Target, an ArnR1-like winged helix-turn-helix domain-containing protein from Sulfolobales: MVKCSIEILNAILVAVYDATNGSLSAHVPLEAILRRFPGHLRGDVRRCVKELIKRGLLTLHPTRGSTTYQLTQRGLECATRLIKGEISSIEECY
Starting binder, a nanobody numbered sequentially along the chain: EVQLVESGGGLVQPGGSLRLSCAASGFIPGYLSIAWFRQAPGKEREFVAESFLSGTLKYGASVVGRFTMSRDDSKNTVYLQMNSLRAEDTAVYYCAALVLLRNGPPKYYWGQGTLVTVSS

Computed backbone of the complex, before any changes:
Amino acid sequence: MVKCSIEILNAILVAVYDATNGSLSAHVPLEAILRRFPGHLRGDVRRCVKELIKRGLLTLHPTRGSTTYQLTQRGLECATRLIKGEISSIEECY
Amino acid sequence: EVQLVESGGGLVQPGGSLRLSCAASGFIPGYLSIAWFRQAPGKEREFVAESFLSGTLKYGASVVGRFTMSRDDSKNTVYLQMNSLRAEDTAVYYCAALVLLRNGPPKYYWGQGTLVTVSS
């Protein structure tokens, strides 16, 4: 079991915000998230996106033939505060 | 503006050891990690090691078990201890800071590099 660094978790949430343009109705495939990261981190990102779902900041959006990822309301609020500099970590979202 | 300065490179015999330092200066908002990369002449840049601010460490497959990364937060410095050096470790070693930008993907900011030569 490999732990997810808080820095990776923060970065994934911001990456999903960027990929969805901050929209709660938009959803993106995993590749759109992965391509935002250096190659050597993509395995970590693939593993750690699941932790953000567990924390209620992302949710799965099933589509025909694939699974996509979407911000929850809480995730959007958290990402916005991170981007504005009001908080420094998703740990501060609760 | 952030600046990264590598030091500690030099000539070493196979089987030897060397310790590189990377000193960071300036303000780094959104800092996530400091990493080491290397580039041998005519080859692509290769990931070596990374230390996240939280303390998580990550190593490239070619160096795991031989290289160890550490930090001294009071000096804003990271170190790369390289043991059991081989000719294939010959490269310019770069320190890089990974920074999360407000509206974009994370990006590395690079130092100037320090040369390590492993030769008889």

Structures and outcomes alike were computed, not measured: the effect of each sequence change was inferred from the interface score of a structure prediction model.

The first design combined two replacements, F52R in CDR2 and Y108I in CDR3, and it ranked lower than the parent sequence, here the starting nanobody. In the parent, Phe52 lay against the target's Glu7, Ile8 and Leu41, while Tyr108 rested on Pro38 and His40 and hydrogen-bonded to His40. The model gave no dependable placement for the double variant, so its new contacts cannot be read. A charged arginine probably suited the nonpolar Ile8 and Leu41 poorly, and isoleucine cannot make a side-chain hydrogen bond, but the two effects were not separated. The parent was kept.

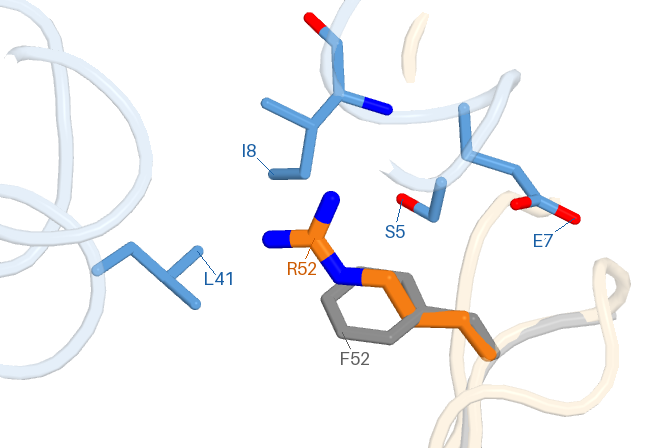
Close-up of F52R laid onto the earlier design's pose, with the old side chain in gray, the new one in orange and the target's Ser5, Glu7, Ile8 and Leu41 in blue. In every panel, a dashed line is a polar contact in that particular model; the text counts only contacts that most of the models share.

The next design carried P29R in CDR1 and T56V in CDR2. It ranked better than the parent, and both replacements were carried forward. Pro29 had made no lasting contact with the target; Arg29 grazed Lys84 and Gly85. At position 56, a marginal threonine contact with the target's Ser5 became a closer one with valine. The gain may have come from this slightly fuller contact at the edges of the interface, though the pair was tested only together.

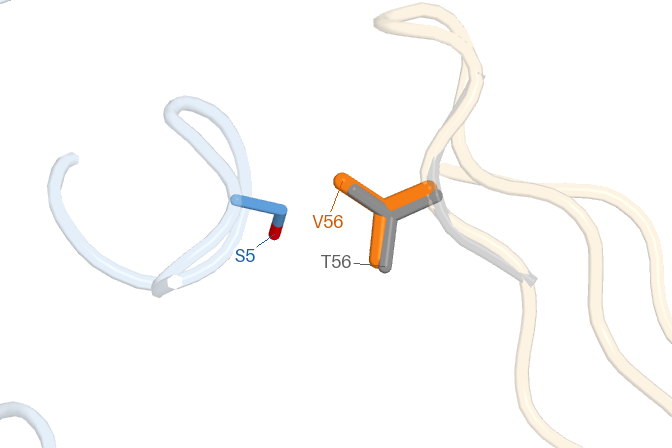
Close-up of T56V beside the target's Ser5.

F52L in CDR2 was then paired with L101R in CDR3, and predicted binding was far weaker than for the new parent sequence. Phe52 had rested on the target's Glu7 and Ile8, and Leu101 had only brushed Val14. No reliable pose emerged for the variant. Leucine keeps position 52 nonpolar but loses the aromatic ring, while Arg101 brings a charge near a nonpolar valine. Either change could have contributed, and the design does not show which mattered more. Neither was kept.

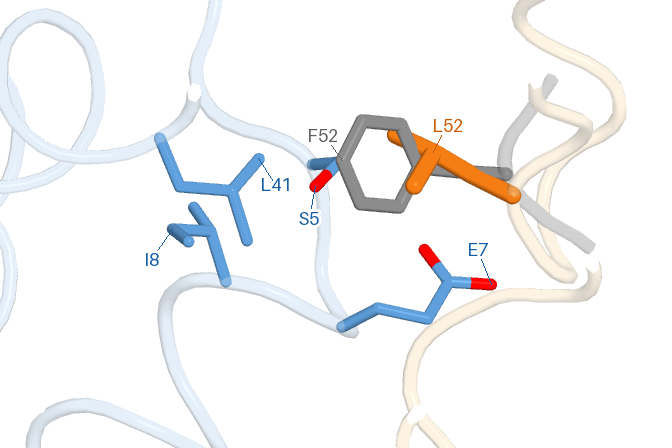
Close-up of F52L near the target's Ser5, Glu7, Ile8 and Leu41.

Y108G, a single replacement in CDR3, ranked far worse than the parent. Tyr108 had covered the target's Pro38 and His40 and formed a hydrogen bond with His40. Glycine has no side chain with which to do either, which probably explains much of the loss. The model no longer placed the complex with confidence, and the parent stayed in place.

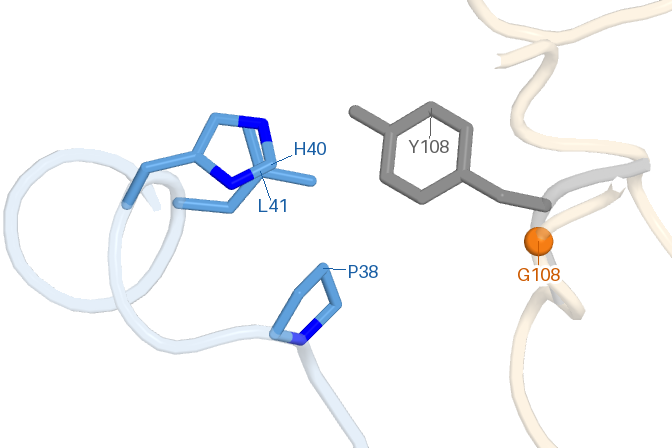
Close-up of Y108G near the target's Pro38, His40 and Leu41.

Another design joined F52L in CDR2 to L100G in CDR3; it ranked far lower than the parent sequence. Leu100 had been in nonpolar contact with the target's Ala11 and Val14, and Phe52 with Glu7 and Ile8. With both side chains cut back, the predicted pose became untrustworthy. The likely cause was lost nonpolar contact, since glycine offers no side chain at all, but the share owed to each position remained unknown. The parent was unchanged.

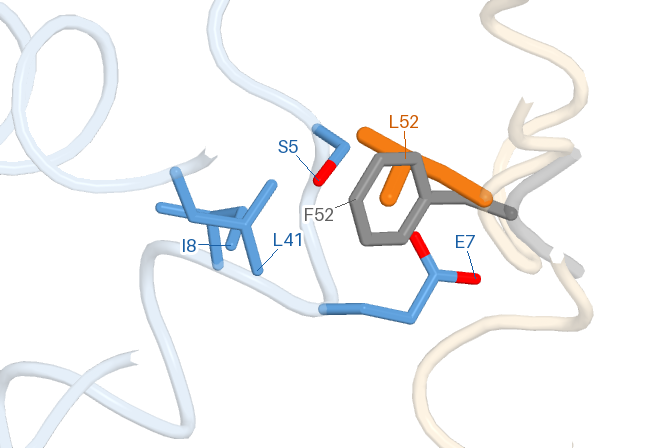
Close-up of F52L laid onto the earlier design's pose, with the target's Ser5, Glu7, Ile8 and Leu41.

L32Y in CDR1 and F52I in CDR2 were made together, and the result ranked far worse than the parent. Both original residues touched the target's Glu7, with Phe52 also reaching Ile8. The replacements changed side-chain size and shape at neighboring contacts: tyrosine is bulkier and more polar than leucine, and isoleucine lacks the ring of phenylalanine. A poor fit at one or both places is a reasonable inference, but the model offered no settled arrangement to examine. The pair was dropped.

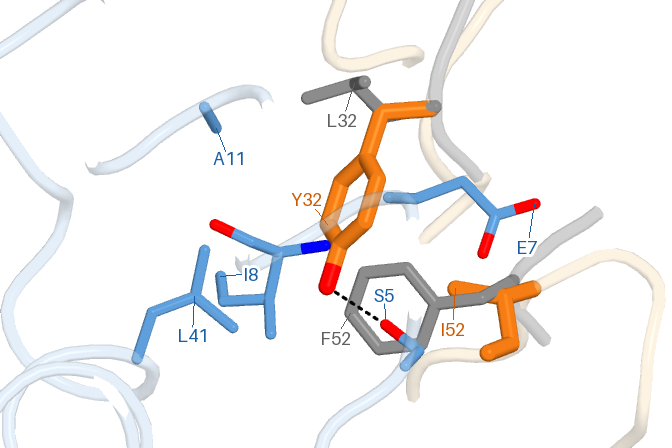
Close-up of L32Y and F52I near the target's Ser5, Glu7, Ile8, Ala11 and Leu41.

R29Y, alone in CDR1, ranked lower than the parent sequence. Arg29 had made light contact with the target's Lys84 and Gly85; Tyr29 kept only a slight touch on Gly85. The lost contact with Lys84 fits the direction of the change, but it was a minor contact to begin with, and two positive charges side by side would not ordinarily attract. The contacts therefore explain the result only in part. Arg29 was retained.

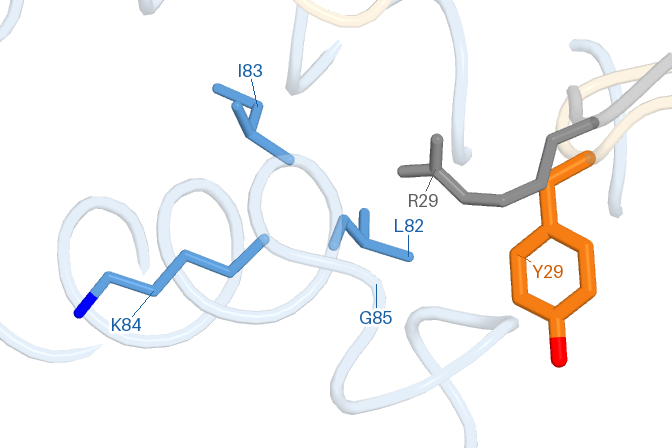
Close-up of R29Y near the target's Leu82, Ile83, Lys84 and Gly85.

With F52N as its only replacement, the next design was predicted to bind far more weakly than the parent. Phe52 in CDR2 had lain against the target's Glu7 and Ile8. Asparagine is smaller and polar, so it probably could not supply the same nonpolar surface next to Ile8. Confidence in the pose was lost, and Phe52 remained in the parent.

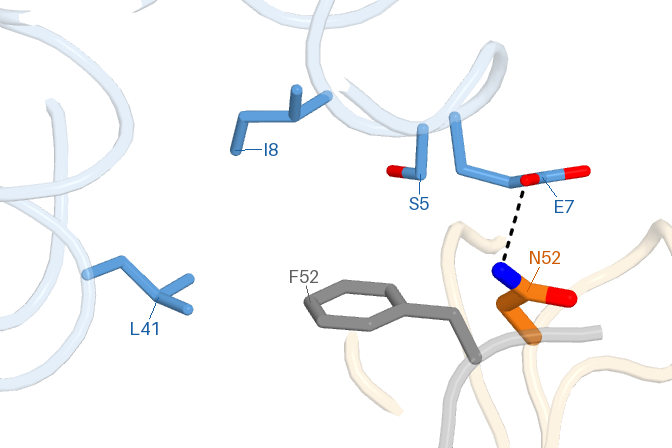
Close-up of F52N near the target's Ser5, Glu7, Ile8 and Leu41.

R102L and G104D, both in CDR3, were introduced together and ranked far worse than the parent sequence. Arg102 had rested on the target's Ile83, and Gly104 had come just within reach of Asp18. The pair removed a positive charge from the binder and added a negative one close to an acidic target residue, so repulsion between Asp104 and Asp18 is a plausible reason. No trustworthy pose was available to test it, and the two replacements were not separated. Neither was carried forward.

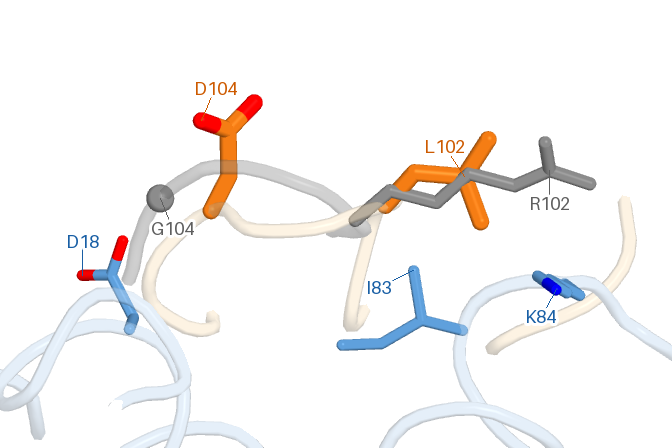
Close-up of R102L and G104D near the target's Asp18, Ile83 and Lys84.

L98D, a single CDR3 replacement, ranked far below the parent. Leu98 had made only slight contact with the target's Pro38 and Leu41, yet the model could not confidently place the aspartate variant. A negative charge was probably unwelcome beside those two nonpolar residues. The size of the drop was more than such modest contacts would suggest, so part of it remains unexplained. Leu98 was kept.

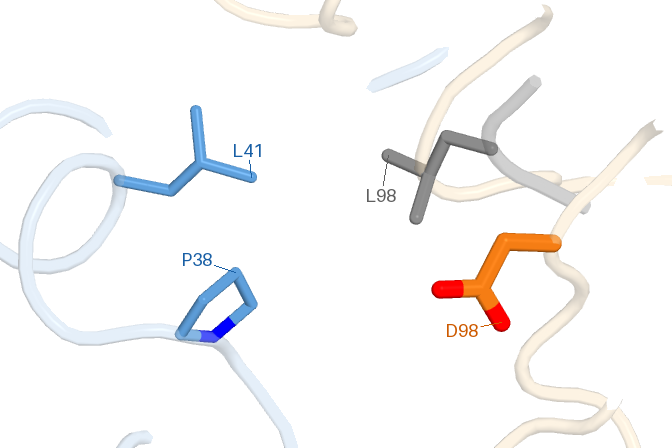
Close-up of L98D near the target's Pro38 and Leu41.

E50G in CDR2 and P106I in CDR3 formed the next pair, which ranked far lower than the parent sequence. Glu50 had hydrogen-bonded to the target's His40, and Pro106 had sat against the target's Phe37. Glycine cannot replace the glutamate's side-chain hydrogen bond, which offers one likely reason for the loss. Isoleucine, by contrast, stayed nonpolar, and its own effect could not be judged from this combination. No firm pose was obtained, and the parent was left as it was.

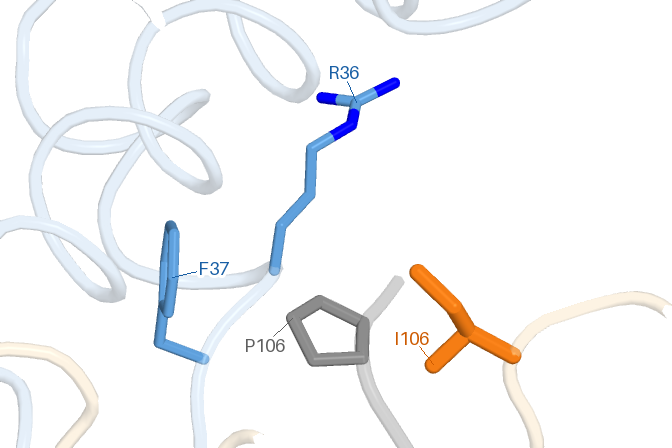
Close-up of P106I laid onto the earlier design's pose, with the target's Arg36 and Phe37.

P106D was then tested alone, and predicted binding was far weaker than for the parent. Pro106 had made nonpolar contact with the target's Phe37. Aspartate put a negative charge at that contact, a poor match for an aromatic, nonpolar side chain, and this probably outweighed any attraction to nearby Arg36. The model did not settle on a credible pose, and Pro106 stayed.

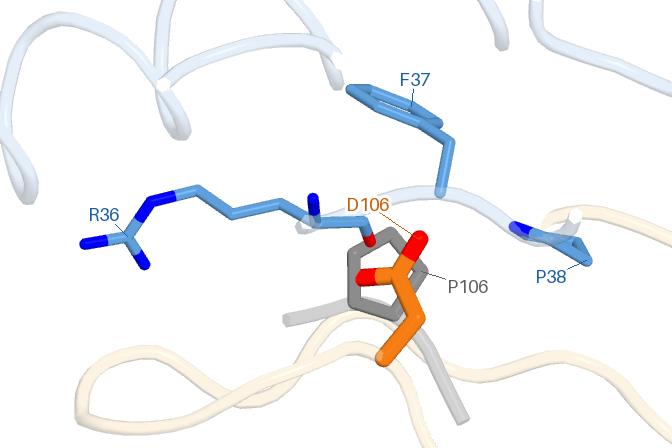
Close-up of P106D near the target's Arg36, Phe37 and Pro38.

R29V, in CDR1, ranked worse than the parent sequence. Arg29's light contacts with the target's Lys84 and Gly85 disappeared, and Val29 made no lasting contact of its own. The shorter side chain probably could not reach as far. Because the original contacts were so slight, this remains a tentative explanation. Arg29 was retained once more.

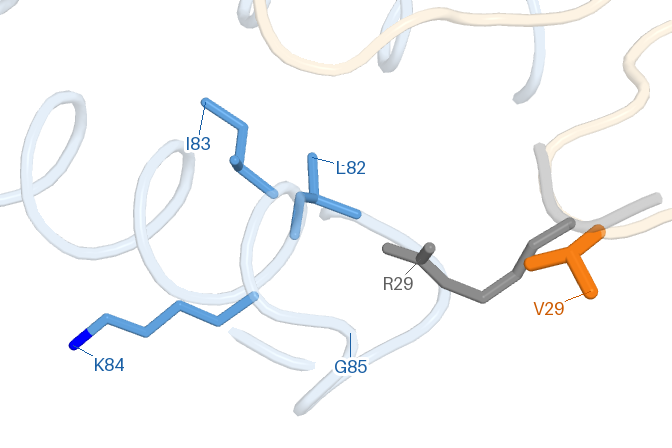
Close-up of R29V near the target's Leu82, Ile83, Lys84 and Gly85.

V99R, in CDR3, ranked better than the parent and became part of it. Neither Val99 nor Arg99 held a steady contact with the target, so the replacement did not act through a visible contact of its own. The predicted pose did shift. Binder Leu98 came to rest on the target's Pro38, Leu100 on Phe37, and Arg102 on Val14. In exchange, binder Phe37 lost its contact with His40, and Leu100 left Ala11 and Val14. These mixed changes do not explain why the design improved.

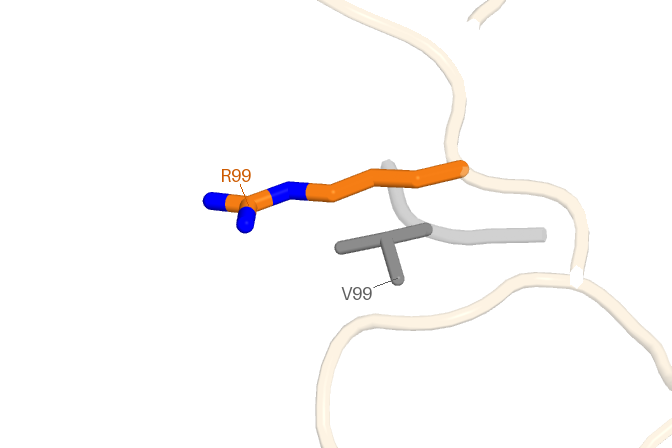
Close-up of V99R, with no target residue near enough to be drawn.

F52E, a single replacement in CDR2, ranked far lower than the updated parent sequence. There, Phe52 touched the target's Ser5, Glu7 and Ile8. Glutamate replaced a nonpolar ring with a negative charge close to Glu7, so repulsion between like charges, along with the lost nonpolar contact, was the probable cause. The pose could not be relied on, and Phe52 was kept.

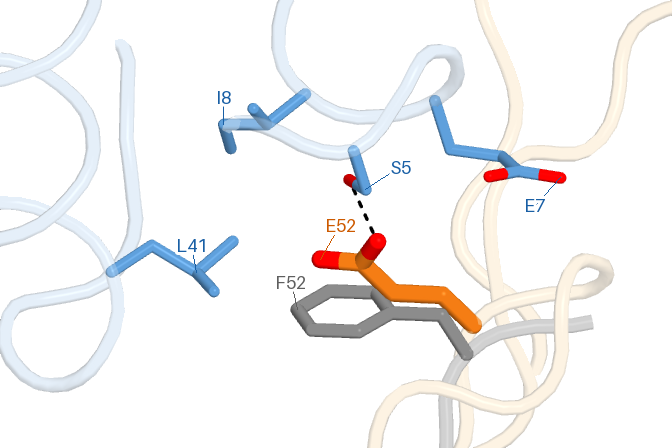
Close-up of F52E near the target's Ser5, Glu7, Ile8 and Leu41.

S54N, also in CDR2, was predicted to bind far more weakly than the parent. Ser54 had hydrogen-bonded to the target's Glu7 through both its backbone and its side chain. Asparagine can form hydrogen bonds too, so lost polarity is not an obvious explanation; its larger size may have disturbed a close fit. With no confident placement of the variant, that remains a guess. Ser54 stayed in the parent.

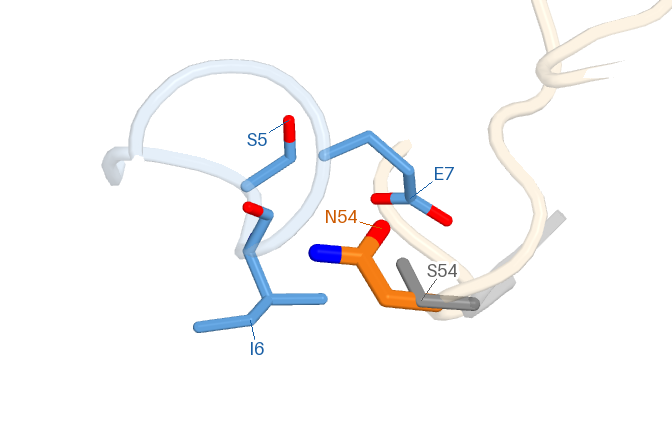
Close-up of S54N laid onto the earlier design's pose, with the target's Ser5, Ile6 and Glu7.

P106L, in CDR3, ranked far better than the parent sequence and was carried forward. Pro106 had rested on the target's Phe37 and Pro38. Leu106 kept the contact with Phe37 and gained a backbone-to-backbone hydrogen bond with Arg36. Around it, Leu100 returned to Ala11 and Val14, and Pro105 gained contact with Arg36. Leu100 left Phe37, while Arg102 lost its contact with Val14 and its backbone hydrogen bond to Arg36. Leucine's flexible, nonpolar side chain probably suited Phe37 while allowing this rearrangement.

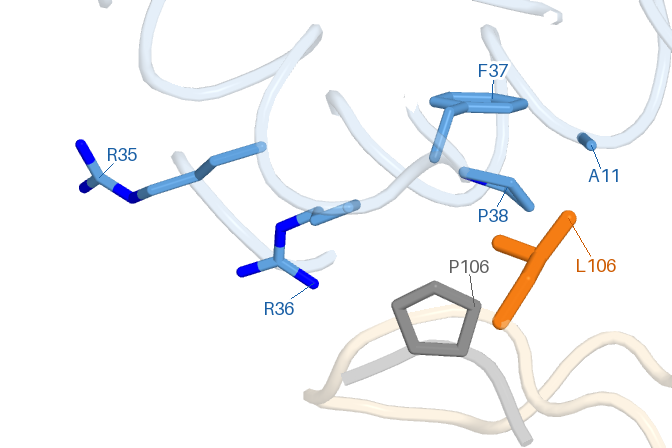
Close-up of P106L near the target's Ala11, Arg35, Arg36, Phe37 and Pro38.

The best design overall carried P29R, T56V, V99R and P106L, and ranked far better than the starting nanobody: EVQLVESGGGLVQPGGSLRLSCAASGFIRGYLSIAWFRQAPGKEREFVAESFLSGVLKYGASVVGRFTMSRDDSKNTVYLQMNSLRAEDTAVYYCAALRLLRNGPLKYYWGQGTLVTVSS

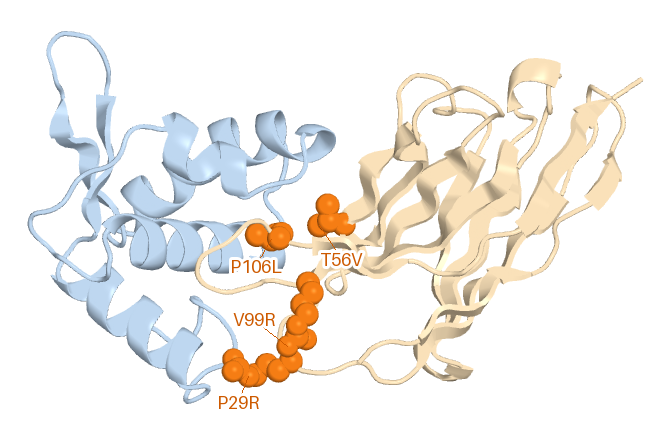
The whole final complex, with the target in pale blue, the binder in pale orange and the side chains that differ from the start as orange spheres.

Taken together, the predictions favored a binder that presents nonpolar side chains to the target's exposed nonpolar patches and places polar groups only where they have a partner. Position 52 looked most demanding. Phenylalanine served it best, facing Ser5, Glu7, Ile8 and Leu41; asparagine and glutamate each failed alone. Arginine, leucine and isoleucine appeared only in losing pairs, so the case against them is weaker.

Near Pro38 and His40, the predictions favored tyrosine at position 108, which combines an aromatic surface with a hydrogen bond; glycine there was costly by itself. Position 106 needed a nonpolar side chain against the target's Phe37. Leucine was preferred to proline, aspartate was strongly disfavored, and isoleucine was never tested alone. Leu98 should stay nonpolar, and Leu100 is best kept against Ala11 and Val14, although its glycine variant was tried only alongside another replacement.

Among the polar contacts, Ser54 is worth preserving for its hydrogen bonds to Glu7, as is Glu50 for its bond to His40, with the caution that Glu50 was changed only in a pair. In the final model, Lys58 formed a salt bridge with Asp44, and Arg102 formed one with Asp18. Lys58 was never varied, and Arg102 was replaced only together with Gly104, but both pairings suggest keeping positive charge opposite these acidic residues and avoiding added negative charge there.

At the edges, arginine at position 29 ranked above tyrosine and valine, and valine at 56 came in with a gain it shared with that arginine. Arginine at 99 helped without touching the target, a reminder that some predicted gains have no explanation in the contacts.